# Editing a minibinder against a polyhydroxyalkanoic acid system protein

The target is a polyhydroxyalkanoic acid system protein from Methylobacterium.

Target sequence: MPKRLTITVPHALGAAEVRRRIDLHMDWAFRRLEAEKIRVEAEDWLGNRRAFSGSGYGQTARVAIQVADDALEVEALVPWMASLFAPVIESVGRHYVGRLLSDEAA

Starting binder: SEEEKKAKKLLDKIIKYYEREAKKNPEYKEQLELLKKHKHSSKLIYSVIFVFSLFGGLAGAFYGPNEGGSSVSEAFEDFFDFLDN

The predicted pose of the binder on its target:
């Protein structure tokens, strides 16, 4: 049974800027994921929400992002075995969302 | 394989992280015991490979053209050093 994980990271960039950064970095993300043997399927933006699925090594995860003017929410559905280290997954996710929201990602 | 070898190292680091956190939060003790029990399991090893590959690919997106030529695995190891703080 998949496990739901959620992180929320505040920001002051506004939703449009965060969406721009997500779109800007997505090409590199897909290239790197395929190099790591992860097949990715991405949905289009539906308002300020975008969903992705990644599969590889016999497993699948789904990720949805929701962009608000003052926060970015990331929800992930991970395989049950991966949920055994969910706090590490959440910490890593917070780190990369923080990078996305930093001046370095502009 | 090299991927399995890296995943075993990462799993050991995850277990160490849980050992520290279980001292603060008894809620982690059950998860820690499950990790130790399954640490040689192919299912857990491949779950580690899958998750870290997923986050490693996402890390590559944020490093842009790869700063310093780092592999995705190396970026993830730096993050574990961050978690040790």
């Amino acid at each position: 049974m998949p496990k739901r994980l959620t992180i929320t990271v505040p920001h002051a960039l506004g939703a449009a800027e965060v969406r721009r950064r997500i779109d800007l970095h997505m090409d590199w993300a897909f290239r790197r994921l395929e190099a790591e043997k992860i097949r990715v399927e991405a949905e289009d933006w539906l308002g300020n929400r975008r969903a992705f699925s990644g599969s590889g090594y016999g497993q699948t995860a789904r990720v949805a992002i929701q962009v608000a003017d003052d926060a970015l929410e990331v929800e992930a559905l991970v395989p049950w075995m991966a949920s055994l280290f969910a706090p590490v997954i959440e910490s890593v996710g917070r780190h990369y969302v923080g990078r996305l929201l930093s001046d370095e990602a502009a | 394989s090299e991927e399995e070898k890296k995943a075993k190292k990462l799993l050991d680091k995850i277990i160490k992280y849980y050992e520290r956190e279980a001292k603060k939060n008894p809620e982690y003790k059950e998860q820690l015991e499950l990790l130790k029990k399954h640490k040689h399991s192919s299912k857990l090893i491949y779950s580690v490979i899958f998750v870290f590959s997923l986050f490693g690919g996402l890390a590559g997106a944020f490093y842009g053209p790869n700063e310093g030529g780092s592999s995705v695995s190396e970026a993830f190891e730096d993050f574990f050093d961050f978690l040790d703080n």

All structures and binding outcomes here come from a model, and none has been measured.

## Y28R/L35V

Y28R/L35V leaves predicted affinity about where it starts. In the binder's second helix, Arg28 rests on target Pro87 as tyrosine does, while the shorter Val35 only grazes target Leu84 and Phe85. The starting design remains the reference, the best design so far.

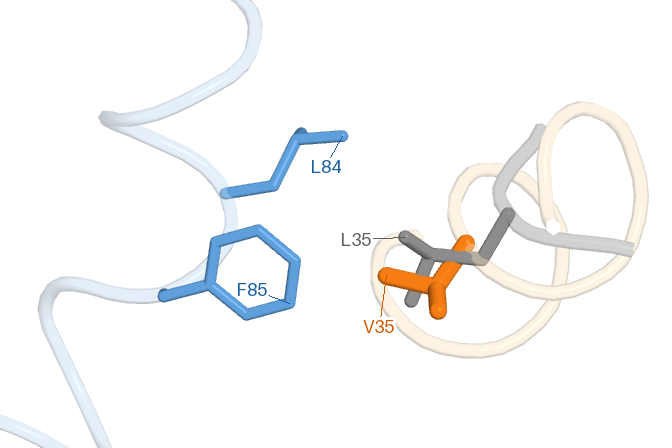
L35V beside target Leu84 and Phe85, with the old side chain gray, the new one orange and target residues blue. Throughout, dashed lines are the polar contacts of just the one model drawn; only those that persist from model to model count as bonds in the text.

## I14L/F62Y

The modelled interaction holds steady with I14L/F62Y. Leu14, in the first helix, covers target Phe85 and Val88 just as isoleucine does. In the third helix, Tyr62 trades contact with target His25 and Leu100 for a hydrogen bond to the Tyr96 backbone. Neither edit is kept.

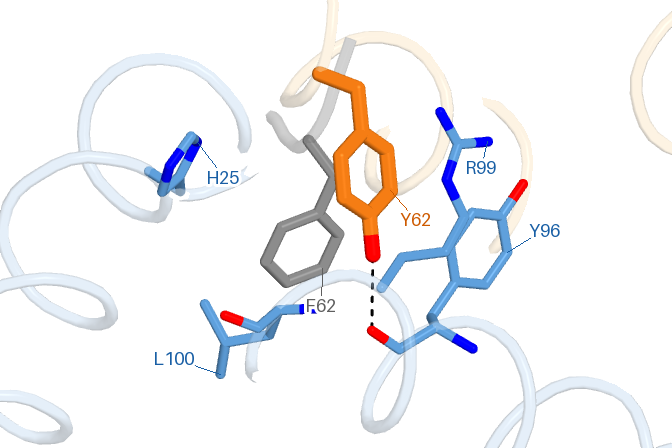
F62Y with target His25, Tyr96, Arg99 and Leu100.

## F55L

F55L is predicted to be harmless. The smaller side chain keeps target Val92 but lets go of Ile89 and Tyr96, so this third-helix position seems not to need a ring. The reference stays.

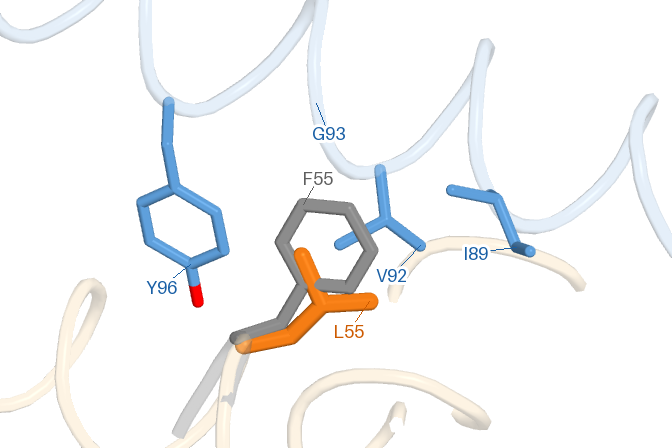
F55L near target Ile89, Val92 and Tyr96.

## F52L/S53G

By the model, F52L/S53G is about as likely to bind as the reference. Binder Phe52 only brushes target Phe85, and Leu52 has no lasting contact. Gly53 gives up most of serine's contact with target Ile38. Both positions appear peripheral, and the edits are dropped.

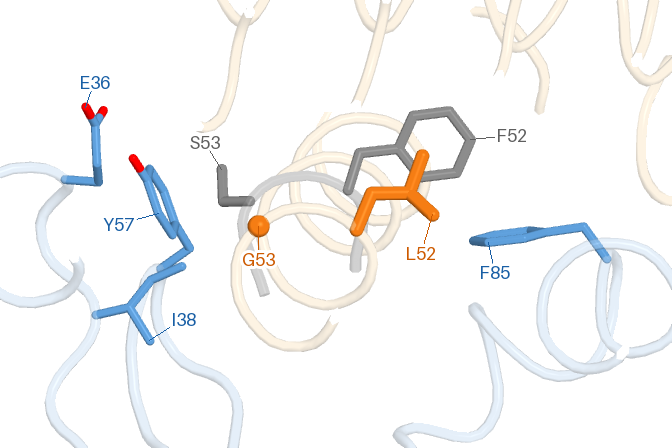
F52L/S53G with target Glu36, Ile38, Tyr57 and Phe85.

## Q31Y/A61Y

Predicted affinity increases with Q31Y/A61Y. Where binder Gln31 hardly reaches the target, Tyr31 lies against Leu84, Ala86 and Pro87. Tyr61 keeps alanine's packing on target His25 and Ala29, and hydrogen-bonds to the Ile22 backbone in place of the bond to His25. Both rings plausibly cover exposed helix surface, though their contributions cannot be separated. This variant becomes the reference.

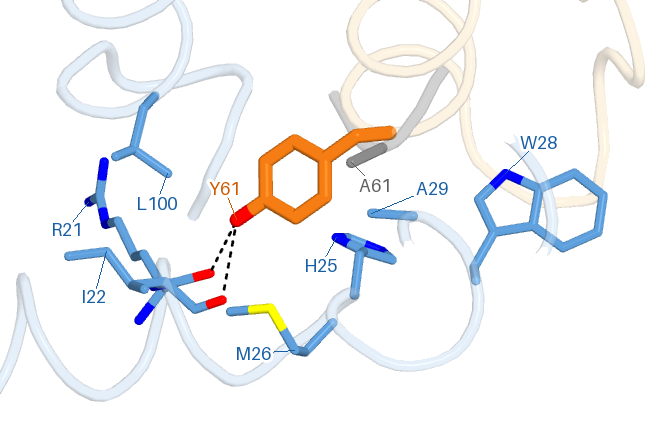
A61Y among target Ile22, His25, Trp28 and Ala29.

## L44H

The modelled interaction gets much weaker with L44H. Leu44, early in the binder's third helix, sits against target Met81 and Phe85, whereas histidine leaves both and touches Leu84. A polar ring probably suits this oily patch poorly. Leucine stays.

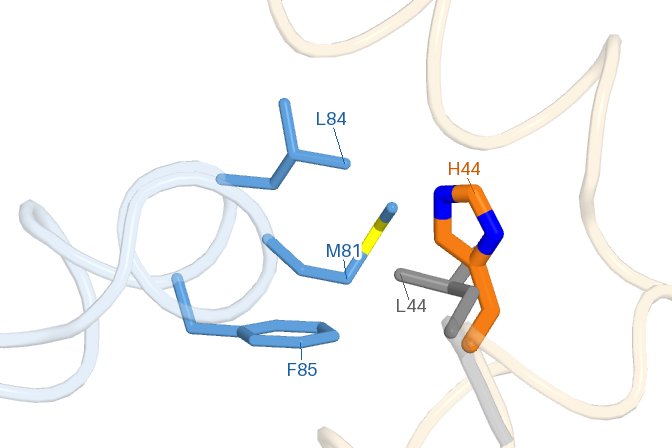
L44H beside target Met81, Leu84 and Phe85.

## L34W/V72L

L34W/V72L is far less likely to bind, by the model. Trp34 adds target Met81 to leucine's contact with Leu84, but binder Tyr18 loses its hydrogen bond to that residue's backbone, and Leu35 its packing there. In the fourth helix, Leu72 loses valine's faint touch on target Glu36. The bulky tryptophan may displace its neighbours, though it is not tested alone. Both edits are discarded.

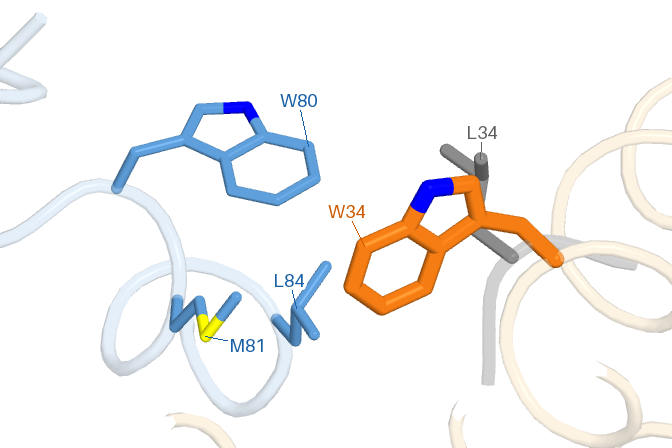
L34W near target Trp80, Met81 and Leu84, with the old binder laid onto the new pose.

## S47N/V72I

S47N/V72I is predicted to be harmful. Binder Ser47 hydrogen-bonds to Gln59 on a target strand. Asn47 still touches Gln59 and Met81 but lacks that bond, and the backbone bond from binder Tyr46 to Gln59 also goes. Ile72 settles against target Glu36. The lost bonds may explain the decline, and the reference stands.

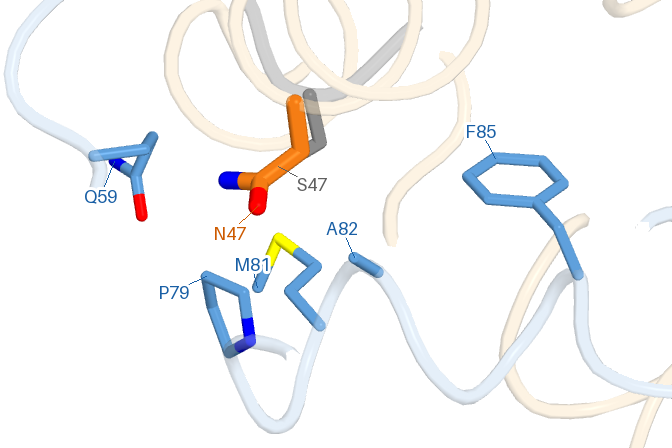
S47N with target Gln59, Met81 and Ala82.

## L35M/V51I

Predicted affinity decreases with L35M/V51I. Met35 retains target Leu84 and Phe85, and Ile51 extends valine's contact with Ile89 to Ala82 and Phe85. These contacts do not explain the decline, a reminder that touching more need not mean fitting better. Neither edit is kept.

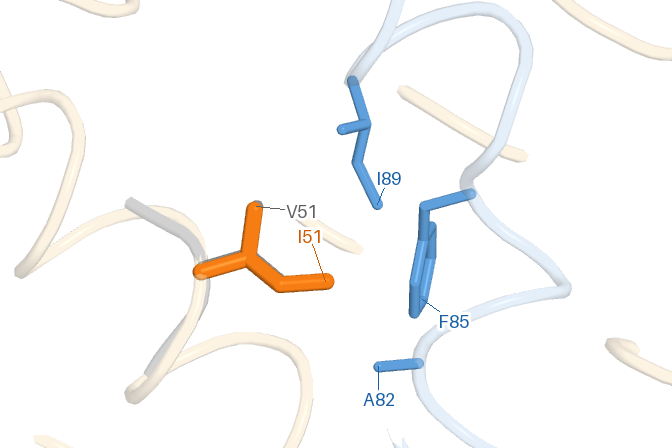
V51I against target Ala82, Phe85 and Ile89.

## F79L

F79L makes no real difference to the modelled interaction. From the binder's fourth helix, leucine keeps phenylalanine's contact with target Val92 and adds Val88. Either nonpolar side chain seems adequate, and phenylalanine stays.

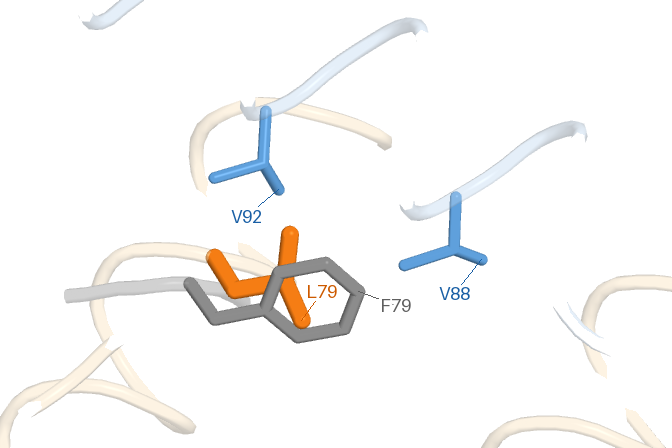
F79L beside target Val88 and Val92.

## L44V/G60W

The model finds L44V/G60W less likely to bind. The shorter Val44 holds target Met81 but, like histidine earlier, misses Phe85. Trp60 loses glycine's backbone hydrogen bond to target Trp28 and finds no stable partner. Either loss could matter, and the reference is unchanged.

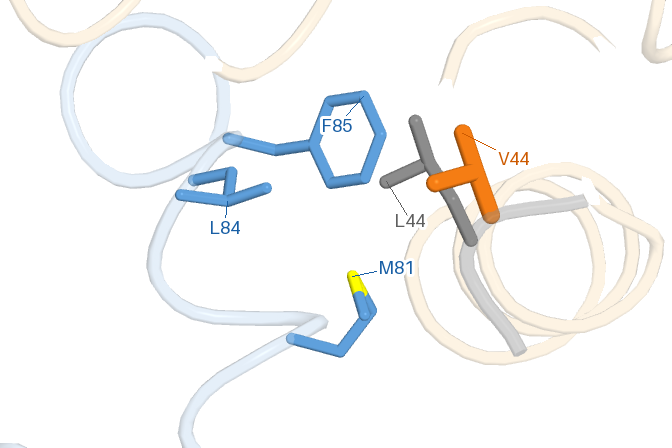
L44V near target Met81, Leu84 and Phe85.

## G56K

G56K is predicted to be helpful. Gly56, in the binder's third helix, has no lasting contact, while lysine reaches target Glu36, lies along it and forms a salt bridge. The charge pairing is a likely reason, and replacing glycine may also steady the helix. This is the new reference.

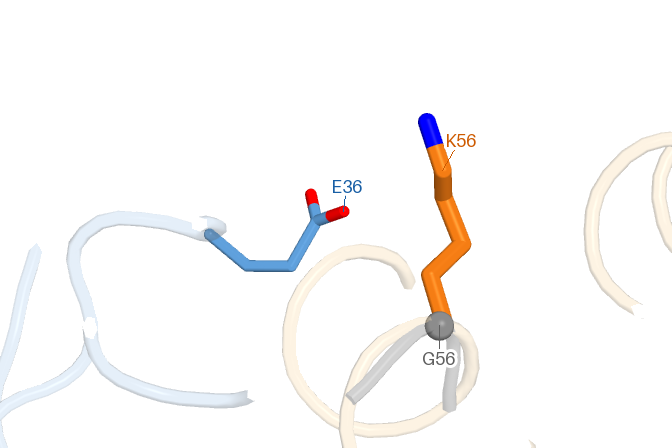
G56K with target Glu36.

## Y18W/P65Y

Predicted affinity decreases sharply with Y18W/P65Y. Trp18 preserves the hydrogen bond to the target's Leu84 backbone and the contact with Pro87, but loses Val88. Binder Tyr28 and Tyr31 also come off Pro87. In a binder loop, Pro65 rests on target His25 and Trp28, while Tyr65 merely skims Trp28. Both ends of the interface seem to loosen, and neither edit is kept.

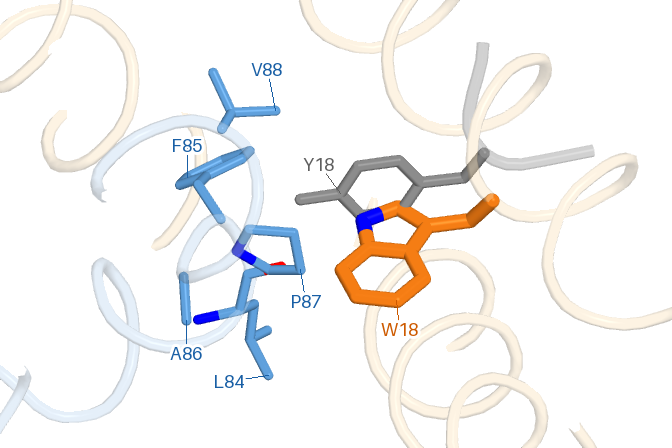
Y18W beside target Leu84, Pro87 and Val88.

## V48L/F55L

With V48L/F55L, the modelled interaction gets stronger. Leu48 contacts target Phe85, as valine does. Leu55 sheds target Val88 and Ile89 but keeps Val92 and a backbone hydrogen bond to Tyr96. F55L alone is neutral in the starting design, so a better fit from Leu48 is possible, but the intervening edits leave the credit uncertain. Both enter the reference.

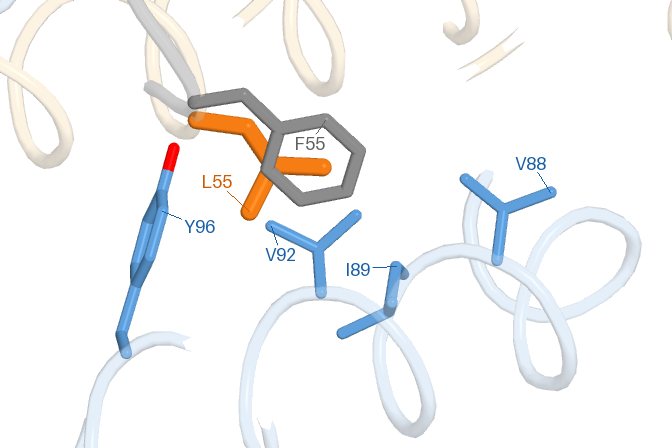
F55L with target Val88, Ile89, Val92 and Tyr96.

## F62L/Y63F

Predicted affinity hardly moves with F62L/Y63F. Leu62 keeps target Tyr96 and Leu100 and adds Arg99. Lacking a hydroxyl, Phe63 loses the hydrogen bond to target His95; it also leaves Tyr96 but stays on Arg99. This end of the third helix appears tolerant, and the reference stays.

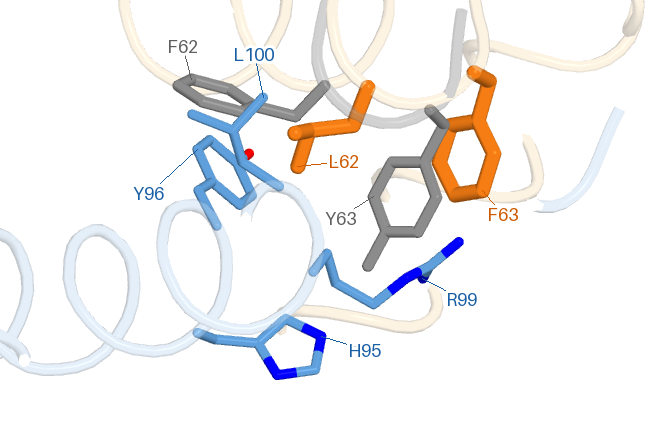
F62L/Y63F near target His95, Tyr96, Arg99 and Leu100.

## F50L

F50L is less likely to bind, by the model. Binder Phe50 spreads over target Ile38 and the strands and turn from Ser55 to Ala61, while leucine reaches only Gln59. A broad, flat ring probably covers this surface in a way a branched chain cannot. Phenylalanine is retained.

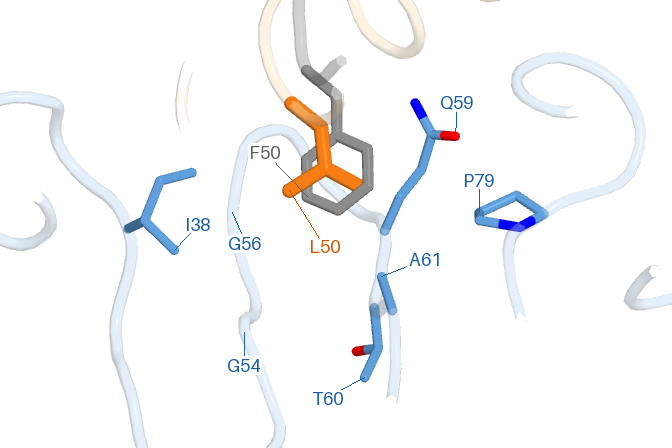
F50L with target Ile38, Gly56, Gln59, Thr60 and Ala61.

## I14L/L48K

I14L/L48K is predicted to be very harmful. Leu14 keeps target Phe85 and adds Pro87. Lys48 still touches Phe85 but brings a charge to a nonpolar patch, and binder Glu3 loses its links to target Lys37 and Tyr57. Since I14L is tolerated in an earlier pair, lysine is the likelier cause, though unproven. Both edits are dropped.

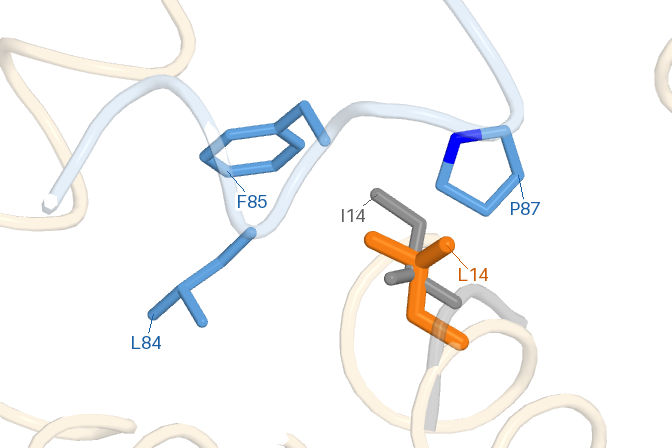
I14L near target Leu84, Phe85 and Pro87, with the old binder laid onto the new pose.

## N85Q

N85Q is predicted to be neutral. Neither amide at the binder's C-terminus makes lasting contact with the target, which probably explains why. Asparagine stays.

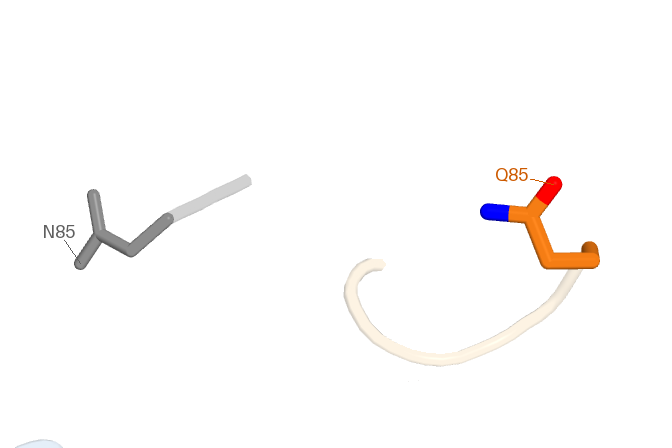
N85Q, with the old binder laid onto the new pose and no target residue close enough to draw.

## F80I

The modelled interaction is essentially unchanged by F80I. Neither side chain at this fourth-helix position holds onto the target, although neighbouring Phe79 slips off target Ser91. The edit is not kept.

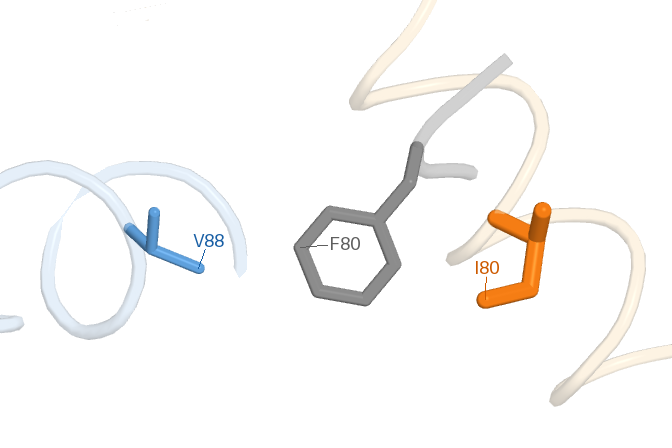
F80I near target Val88.

## What this target wants from a binder

The best design carries Q31Y/V48L/F55L/G56K/A61Y. By the model, it is far more likely to bind than the starting design, and its interface is predicted with confidence.

Final binder: SEEEKKAKKLLDKIIKYYEREAKKNPEYKEYLELLKKHKHSSKLIYSLIFVFSLLKGLAGYFYGPNEGGSSVSEAFEDFFDFLDN

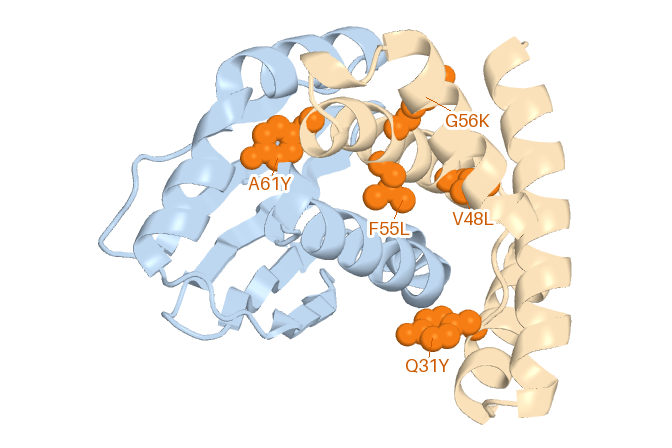
The final complex, with the target pale blue, the binder pale orange and side chains that differ from the start as orange spheres.

The predictions favor a close nonpolar fit around target Met81, Leu84, Phe85 and Pro87. Binder leucines 34, 35, 44 and 48 supply it, together with tyrosines 18 and 31. Against the target's strands, they favor an aromatic ring at binder position 50 and a small hydrogen-bonding serine at 47, facing Gln59.

Further along, the favored design places Lys56 beside target Glu36, although the final model shows packing there without the salt bridge. Leu55 meets target Val92, while Tyr61 and Pro65 rest against the helix bearing His25. Binder positions 62, 63, 79 and 80 accept the conservative swaps tried.

The clearest predicted costs come from histidine at binder position 44 and leucine at 50. Paired edits also argue, less directly, against a charge at 48, a shorter side chain at 44, asparagine at 47, and bulky rings replacing Tyr18, Leu34, Gly60 or Pro65.